# Substitutions in a minibinder against an Actinomycetota phosphatase domain protein

The surface covered by this binder consisted mainly of two loops and the short helices that follow them, with aromatic side chains and exposed backbone set among charged residues. It belongs to a tyrosine specific protein phosphatases domain-containing protein from Actinomycetota.

Target sequence: MNKVKDSVMVSDPASWWRRLCRVTDQLHLCGDLPQSFWGARRNLKGWVDDGITHIVDVRGEYSDEDLVKKLQPQVVYAFHGTHDNGGPQKNSWFNEAVDSVVAAIRADPRNQVVVHCHMGVNRAPSLAFAAMLELGFNITDALTAIRSSRPIARILYADSAVRWYGNRHGWSEQKIAEACREAKNWHKQNPVDAGWVISRIRKEERVNACK

Starting binder, a helical design of 75 residues: MTLSEILRRYLAVPESPGADSEDGIEQAYELKRAAYEAASRLGLITEEVSRSFRSDESLAAYGRAYLASDLARND

Here is the predicted structure of the unmutated complex.
Amino acid sequence: MNKVKDSVMVSDPASWWRRLCRVTDQLHLCGDLPQSFWGARRNLKGWVDDGITHIVDVRGEYSDEDLVKKLQPQVVYAFHGTHDNGGPQKNSWFNEAVDSVVAAIRADPRNQVVVHCHMGVNRAPSLAFAAMLELGFNITDALTAIRSSRPIARILYADSAVRWYGNRHGWSEQKIAEACREAKNWHKQNPVDAGWVISRIRKEERVNACK
Amino acid sequence: MTLSEILRRYLAVPESPGADSEDGIEQAYELKRAAYEAASRLGLITEEVSRSFRSDESLAAYGRAYLASDLARND
């Protein structure tokens, strides 16, 4: 018997935008630092106070590396930018970005990694998913852990991540296709209205620009 | 402020007294954000230009090249 749960609308998506979400013992997701200096300084300090030691930034459009080096030089910053264009993400990007996340996690059990993009909806959650596969999670457990901890995470590039993982580990094309169908089926059973989420975050962004 | 005006001010920050103070860091950060927004409004953000915004060093190089260009005359 298959229980198909009704989708749960995220009632306040903007409140999740810059909330630091713990996905596993050492892996976190968030949207970007605020655009103003005061907001960026405050939120970065908040990450450090919450124990963050490593930042993996996957925005293709902008980098806070120099700001982090100046304000919190003890934090390790890794830039692995990509664009949120809706199409497949490249294997070379996953190789470098996943290795950065996994190496940080494996180096010390006290390391706390935040992976972030602009909104924390697609790029960063998809990298977190790919890293969790490399760390030994199965597809359904990884997707569920991300969505449970961060309800706005659409994880748009999950198919790219599965294909990358299968290619890295020598899977046949048939096995890759089966795993991609598993990820697609999970999304069908666990929908998120990404357009609504993004629209609400953009409204909040405009309000903050006026302050 | 035009992109030219923003970039001139950005390039001047490291040479000012207090560049390493919190006020200087704030000034550089805000000018970097303003430069990105101005370049976007002008339709100048390509993948290559976006890469220039990844560090203070690369943005300074972009700024010097932009200010020497014909584009800076009309922004």

All structures and binding effects described here were computed, not measured. Each step altered the running best, initially the starting design, and was compared with it.

## 1. Glu22 to Tyr, Glu26 to Val and Arg33 to Phe

All three substitutions lay in binder helix 2. Glu22 had formed a salt bridge with target Arg41, Glu26 had rested on target Phe37, and Arg33 had lain against target Gln35 and Tyr62. The variant ranked worse. It could not be placed reliably on the target, and no single substitution could be blamed.

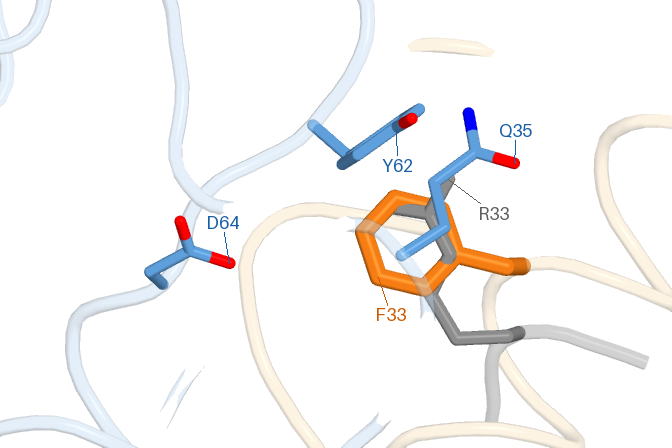
Binder Arg33 to Phe, with the old side chain in gray, the new one in orange, and target Gln35, Tyr62 and Asp64 in blue. These views use one predicted model apiece and draw its polar contacts as dashes; the text goes by what most predictions agree on, which may be fewer bonds.

## 2. Glu37 to Gln

Binder Glu37, in helix 2, had no lasting contact with the target. The predicted effect of replacing it with glutamine was negative. The resulting complex was uncertain, and the contacts offered no explanation.

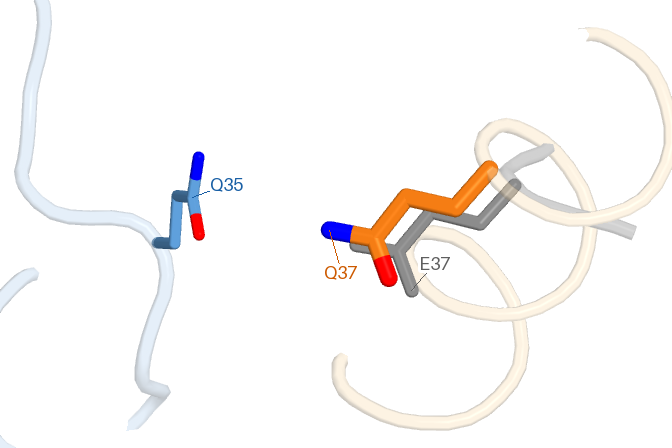
Binder Glu37 to Gln beside target Gln35.

## 3. Glu30 to Phe

In binder helix 2, Glu30 had leaned on target Phe37 and hydrogen-bonded to its backbone. With phenylalanine there, the modelled interaction got weaker. No dependable arrangement emerged, but a phenyl ring cannot supply that hydrogen bond, which may have contributed.

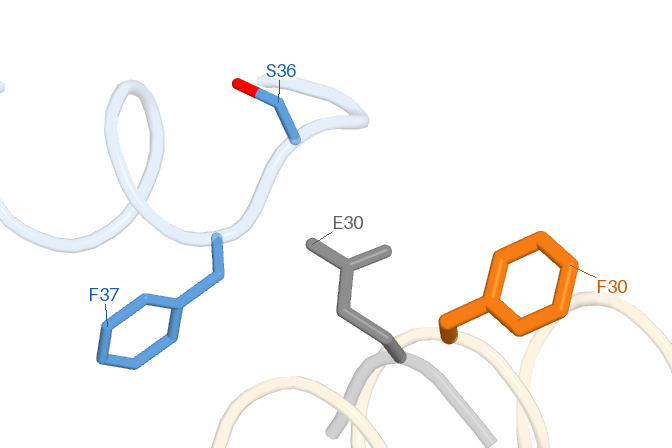
Binder Glu30 to Phe with target Ser36 and Phe37.

## 4. Arg33 to Ile

Binder Arg33 had touched target Gln35 and Tyr62 while holding its positive charge near target Arg59. With isoleucine in its place, the design ranked far better and became the running best.

Ile33 kept both packing partners, although binder Tyr29 lost its hydrogen bond to the backbone of target Gln35. The gain probably came from removing repulsion while preserving nonpolar contact. Phenylalanine had also removed the charge in step 1, but its bulk or the accompanying substitutions may have cancelled the benefit.

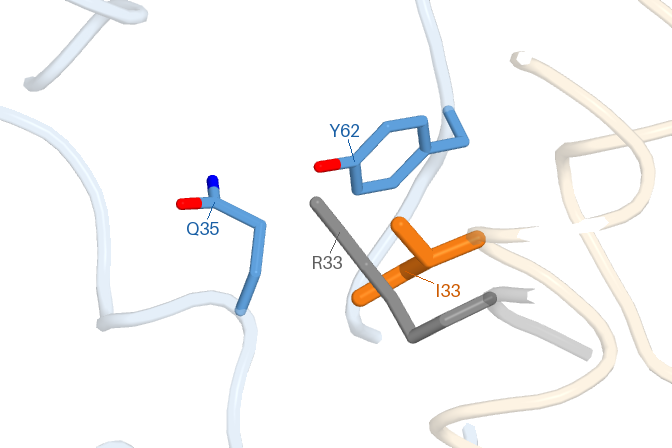
Binder Arg33 to Ile with target Gln35 and Tyr62.

## 5. Glu22 to Tyr

In the running best, binder Glu22 touched target Trp38 and paired with target Arg41. Tyrosine, now introduced alone, strengthened the modelled interaction and was carried forward.

Tyr22 lay against target Phe37, Trp38 and Arg41 and hydrogen-bonded to the arginine. Elsewhere, binder Ser50 gained a hydrogen bond to the backbone of target Gly60. In this background, broader contact with the aromatic patch plausibly made up for the lost salt bridge.

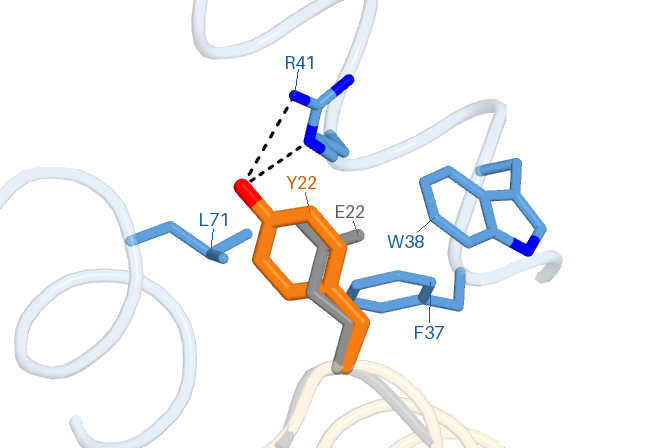
Binder Glu22 to Tyr among target Phe37, Trp38, Arg41 and Leu71.

## 6. Ser55 to Arg

Ser55, in the loop between binder helices 3 and 4, had only grazed target Asp66. The arginine variant was expected to be a far weaker binder, and its position on the target was unresolved. A positive charge might seem suited to this acidic neighbourhood, but the long side chain may not have had room.

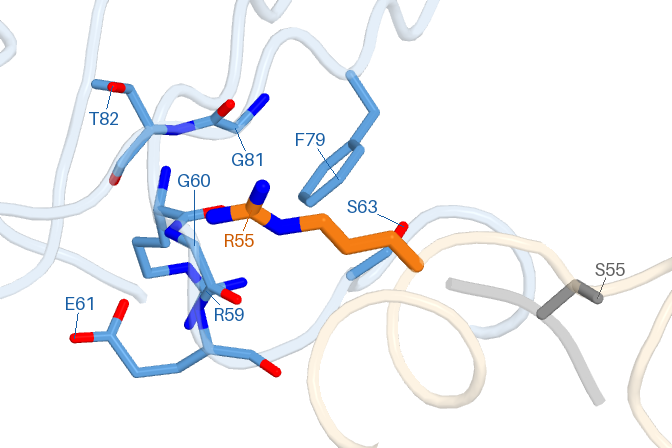
Binder Ser55 to Arg, overlaid on the earlier pose, near target Arg59, Gly60, Glu61, Ser63 and Phe79.

## 7. Ile25 to Tyr

Ile25, in binder helix 2, had contacted both Phe37 and Lys70 of the target. Tyrosine there had a large negative predicted effect.

Tyr25 kept target Lys70 but lost Phe37. Binder Tyr22 now reached target Leu71, and binder Glu26 touched and hydrogen-bonded to target Trp38, yet these additions did not compensate. The larger ring probably fitted poorly where a compact side chain had met target Phe37.

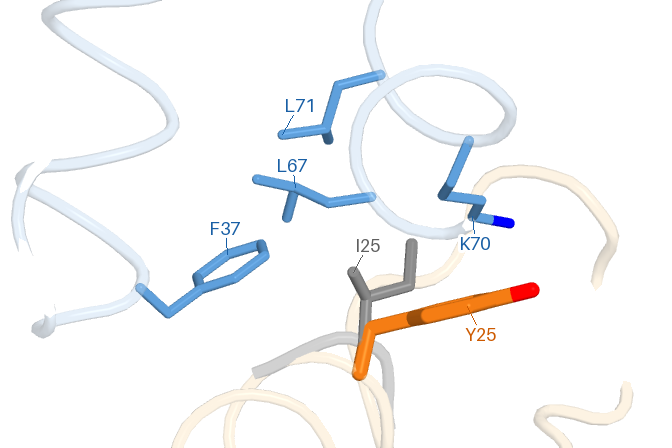
Binder Ile25 to Tyr among target Phe37, Leu67, Lys70 and Leu71.

## 8. Lys32 to Gln, Glu47 to Leu and Ser50 to Asn

Lys32, in binder helix 2, had hydrogen-bonded to the backbone of target Ser63. In binder helix 3, Glu47 had brushed target His83, and Ser50 had bonded to the backbone of target Gly60. Together the substitutions ranked far worse, giving no trustworthy complex. Hydrogen bonds to backbone demand precise reach, so altered side-chain lengths may have mattered, though the three effects were not separable.

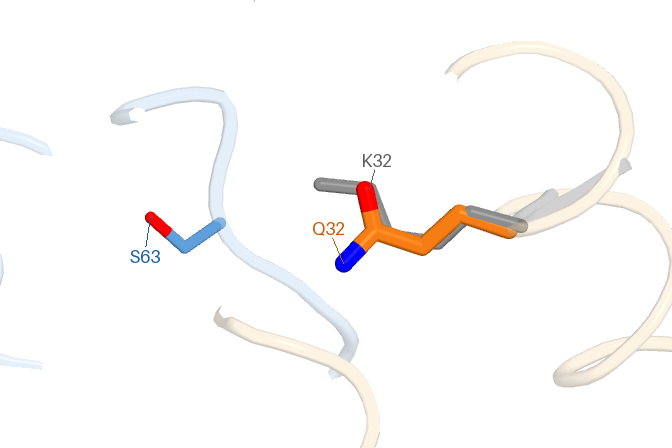
Binder Lys32 to Gln, overlaid on the earlier pose, beside target Ser63.

## 9. Tyr29 to Arg and Tyr36 to Glu

Both tyrosines projected from binder helix 2. Tyr29 had nestled among target Gln35, Ser36, Phe37, Ala40 and Leu67, hydrogen-bonding to the backbone of target Pro34. Binder Tyr36 had covered target Glu61 and Tyr62. The modelled interaction became much weaker.

No reliable placement was found. Losing both rings likely removed substantial packing, and the new glutamate may have been repelled by target Glu61, but neither substitution was tested alone.

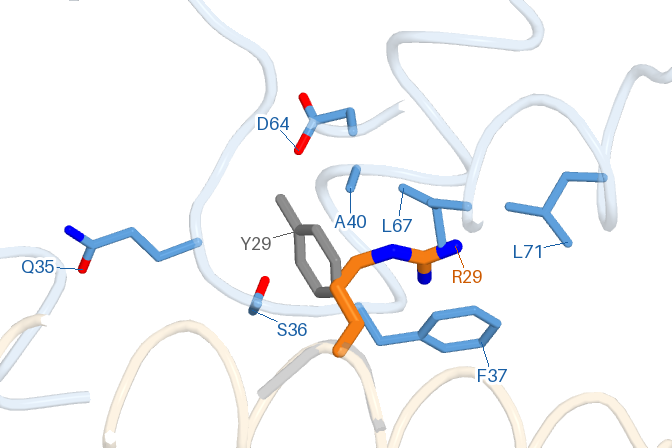
Binder Tyr29 to Arg, overlaid on the earlier pose, with target residues including Gln35, Ser36, Phe37, Ala40 and Leu67.

## 10. Lys32 to Arg, Phe53 to Leu and Asp56 to Ile

Binder Lys32 had bonded to the backbone of target Ser63. So had the backbone of binder Phe53, in helix 3, whose ring met target Tyr62. Asp56, in binder helix 4, had formed a salt bridge with target Lys70 and, despite their like charges, touched target Asp66 and hydrogen-bonded to it through its own backbone.

The predicted effect was strongly negative, and the binding geometry was left in doubt. Losing the ring or the salt bridge, or enlarging the lysine, could have outweighed any relief of repulsion.

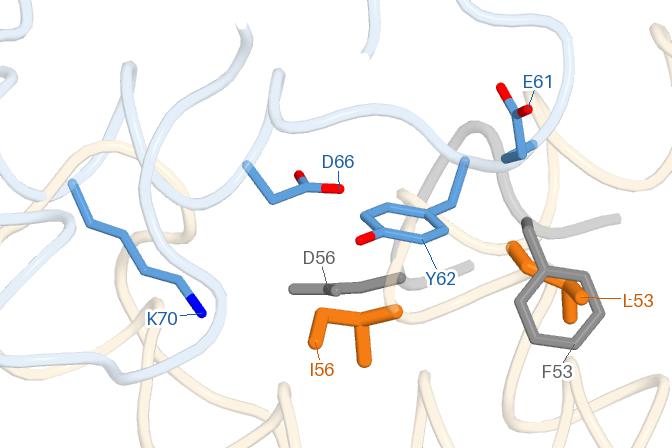
Binder Asp56 to Ile and Phe53 to Leu, overlaid on the earlier pose, with target Glu61, Tyr62, Asp66 and Lys70.

## 11. Glu26 to His, Glu30 to Tyr and Tyr36 to Gln

Along binder helix 2, Glu26 and Glu30 had both rested on target Phe37, with Glu30 also bonding to its backbone, while Tyr36 had lain over target Glu61 and Tyr62. This variant was expected to bind much more weakly. Its contacts could not be established, but disturbing the hold on both target loops at once was a plausible cause.

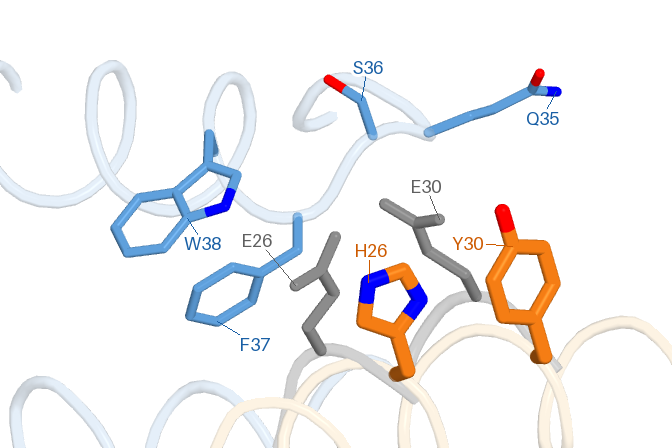
Binder Glu30 to Tyr and Glu26 to His, overlaid on the earlier pose, with target Gln35, Ser36, Phe37 and Trp38.

## 12. Glu30 to Asp

This substitution kept the charge of binder Glu30 but shortened by one carbon the side chain that had packed and hydrogen-bonded at target Phe37. It ranked far worse.

Asp30 retained the bond to the backbone but lost the packing. Binder Tyr29 lost contact with target Gln35 and gained a hydrogen bond to target Asp64, while binder Glu26 gained one to target Trp38. Taken with step 3, this suggested that the position needed both glutamate's polar tip and its length.

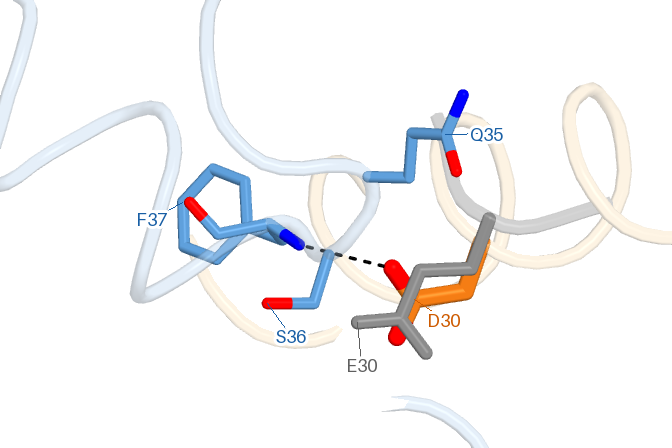
Binder Glu30 to Asp with target Gln35, Ser36 and Phe37.

## 13. Tyr22 to Glu, Glu37 to Gln and Ser55 to Thr

Binder Tyr22 had contacted target Phe37, Trp38 and Arg41. Binder Glu37 by now hydrogen-bonded to target Gln35, and binder Ser55 skimmed target Asp66. The predicted effect was positive, and all three substitutions entered the running best.

Glu22 restored the salt bridge to target Arg41 and lay against both it and Trp38. Gln37 kept the bond to target Gln35, and Thr55 lightly touched target Glu65 and Asp66. These contacts did not clearly explain the gain. Because tyrosine had outranked glutamate in step 5 and Gln37 had ranked worse in step 2, either Thr55 helped or the effects depended on the surrounding sequence.

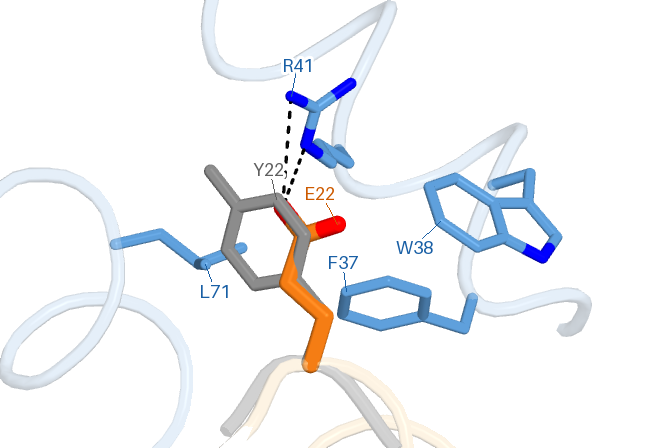
Binder Tyr22 to Glu among target Phe37, Trp38, Arg41 and Leu71.

## 14. Ile25 to Val

Binder Ile25, still against target Phe37 and Lys70, was trimmed to valine. The ranking was essentially unchanged, and the running best kept isoleucine. Val25 held the same partners, suggesting that a compact, branched side chain sufficed where tyrosine had fitted poorly.

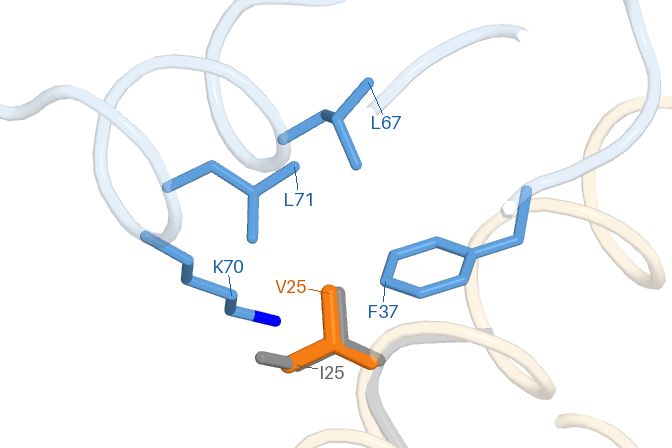
Binder Ile25 to Val among target Phe37, Leu67, Lys70 and Leu71.

## 15. Ala19 to Pro and Glu26 to Met

Ala19, in the loop before binder helix 2, had made no consistent target contact, and binder Glu26 had rested on target Phe37. The modelled interaction got stronger, and both substitutions were kept.

The backbone of Pro19 hydrogen-bonded to target Lys70, and Met26 stayed against target Phe37. Proline may have steadied the loop, and methionine may have offered the ring a more hydrophobic partner, but neither effect was isolated.

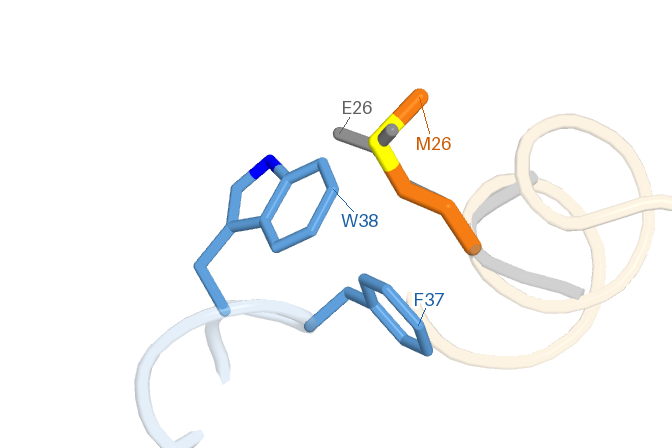
Binder Glu26 to Met with target Phe37 and Trp38.

## What this target wants from a binder

The design from step 15 was the best overall and ranked far better than the start, with a confidently predicted interface. It carried Ala19 to Pro, Glu26 to Met, Arg33 to Ile, Glu37 to Gln and Ser55 to Thr.

Final binder: MTLSEILRRYLAVPESPGPDSEDGIMQAYELKIAAYQAASRLGLITEEVSRSFRTDESLAAYGRAYLASDLARND

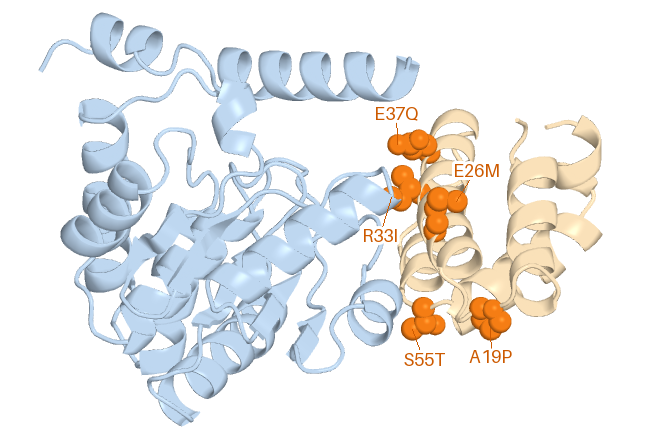
The whole final complex, with the target in pale blue, the binder in pale orange, and side chains that differ from the start as orange spheres.

The predictions favored a binder helix that surrounded target Phe37, with isoleucine or valine at position 25, tyrosine at 29 and glutamate at 30. The clearest single gain came from uncharged isoleucine at binder position 33, against target Gln35 and Tyr62. Binder position 22 could engage target Arg41 through glutamate or tyrosine, while Pro19, Met26, Gln37 and Thr55 were favored only in combinations.

Along the target stretch from Glu61 to Lys70, the predictions favored keeping the binder's aromatic Tyr36 and Phe53 and its polar Lys32, Ser50 and Asp56, although these, like Tyr29, were changed only in groups. They argued against giving the binder a positive charge near target Arg59, arginine at 55, a large ring at 25 or 30, or a shortened acid at 30.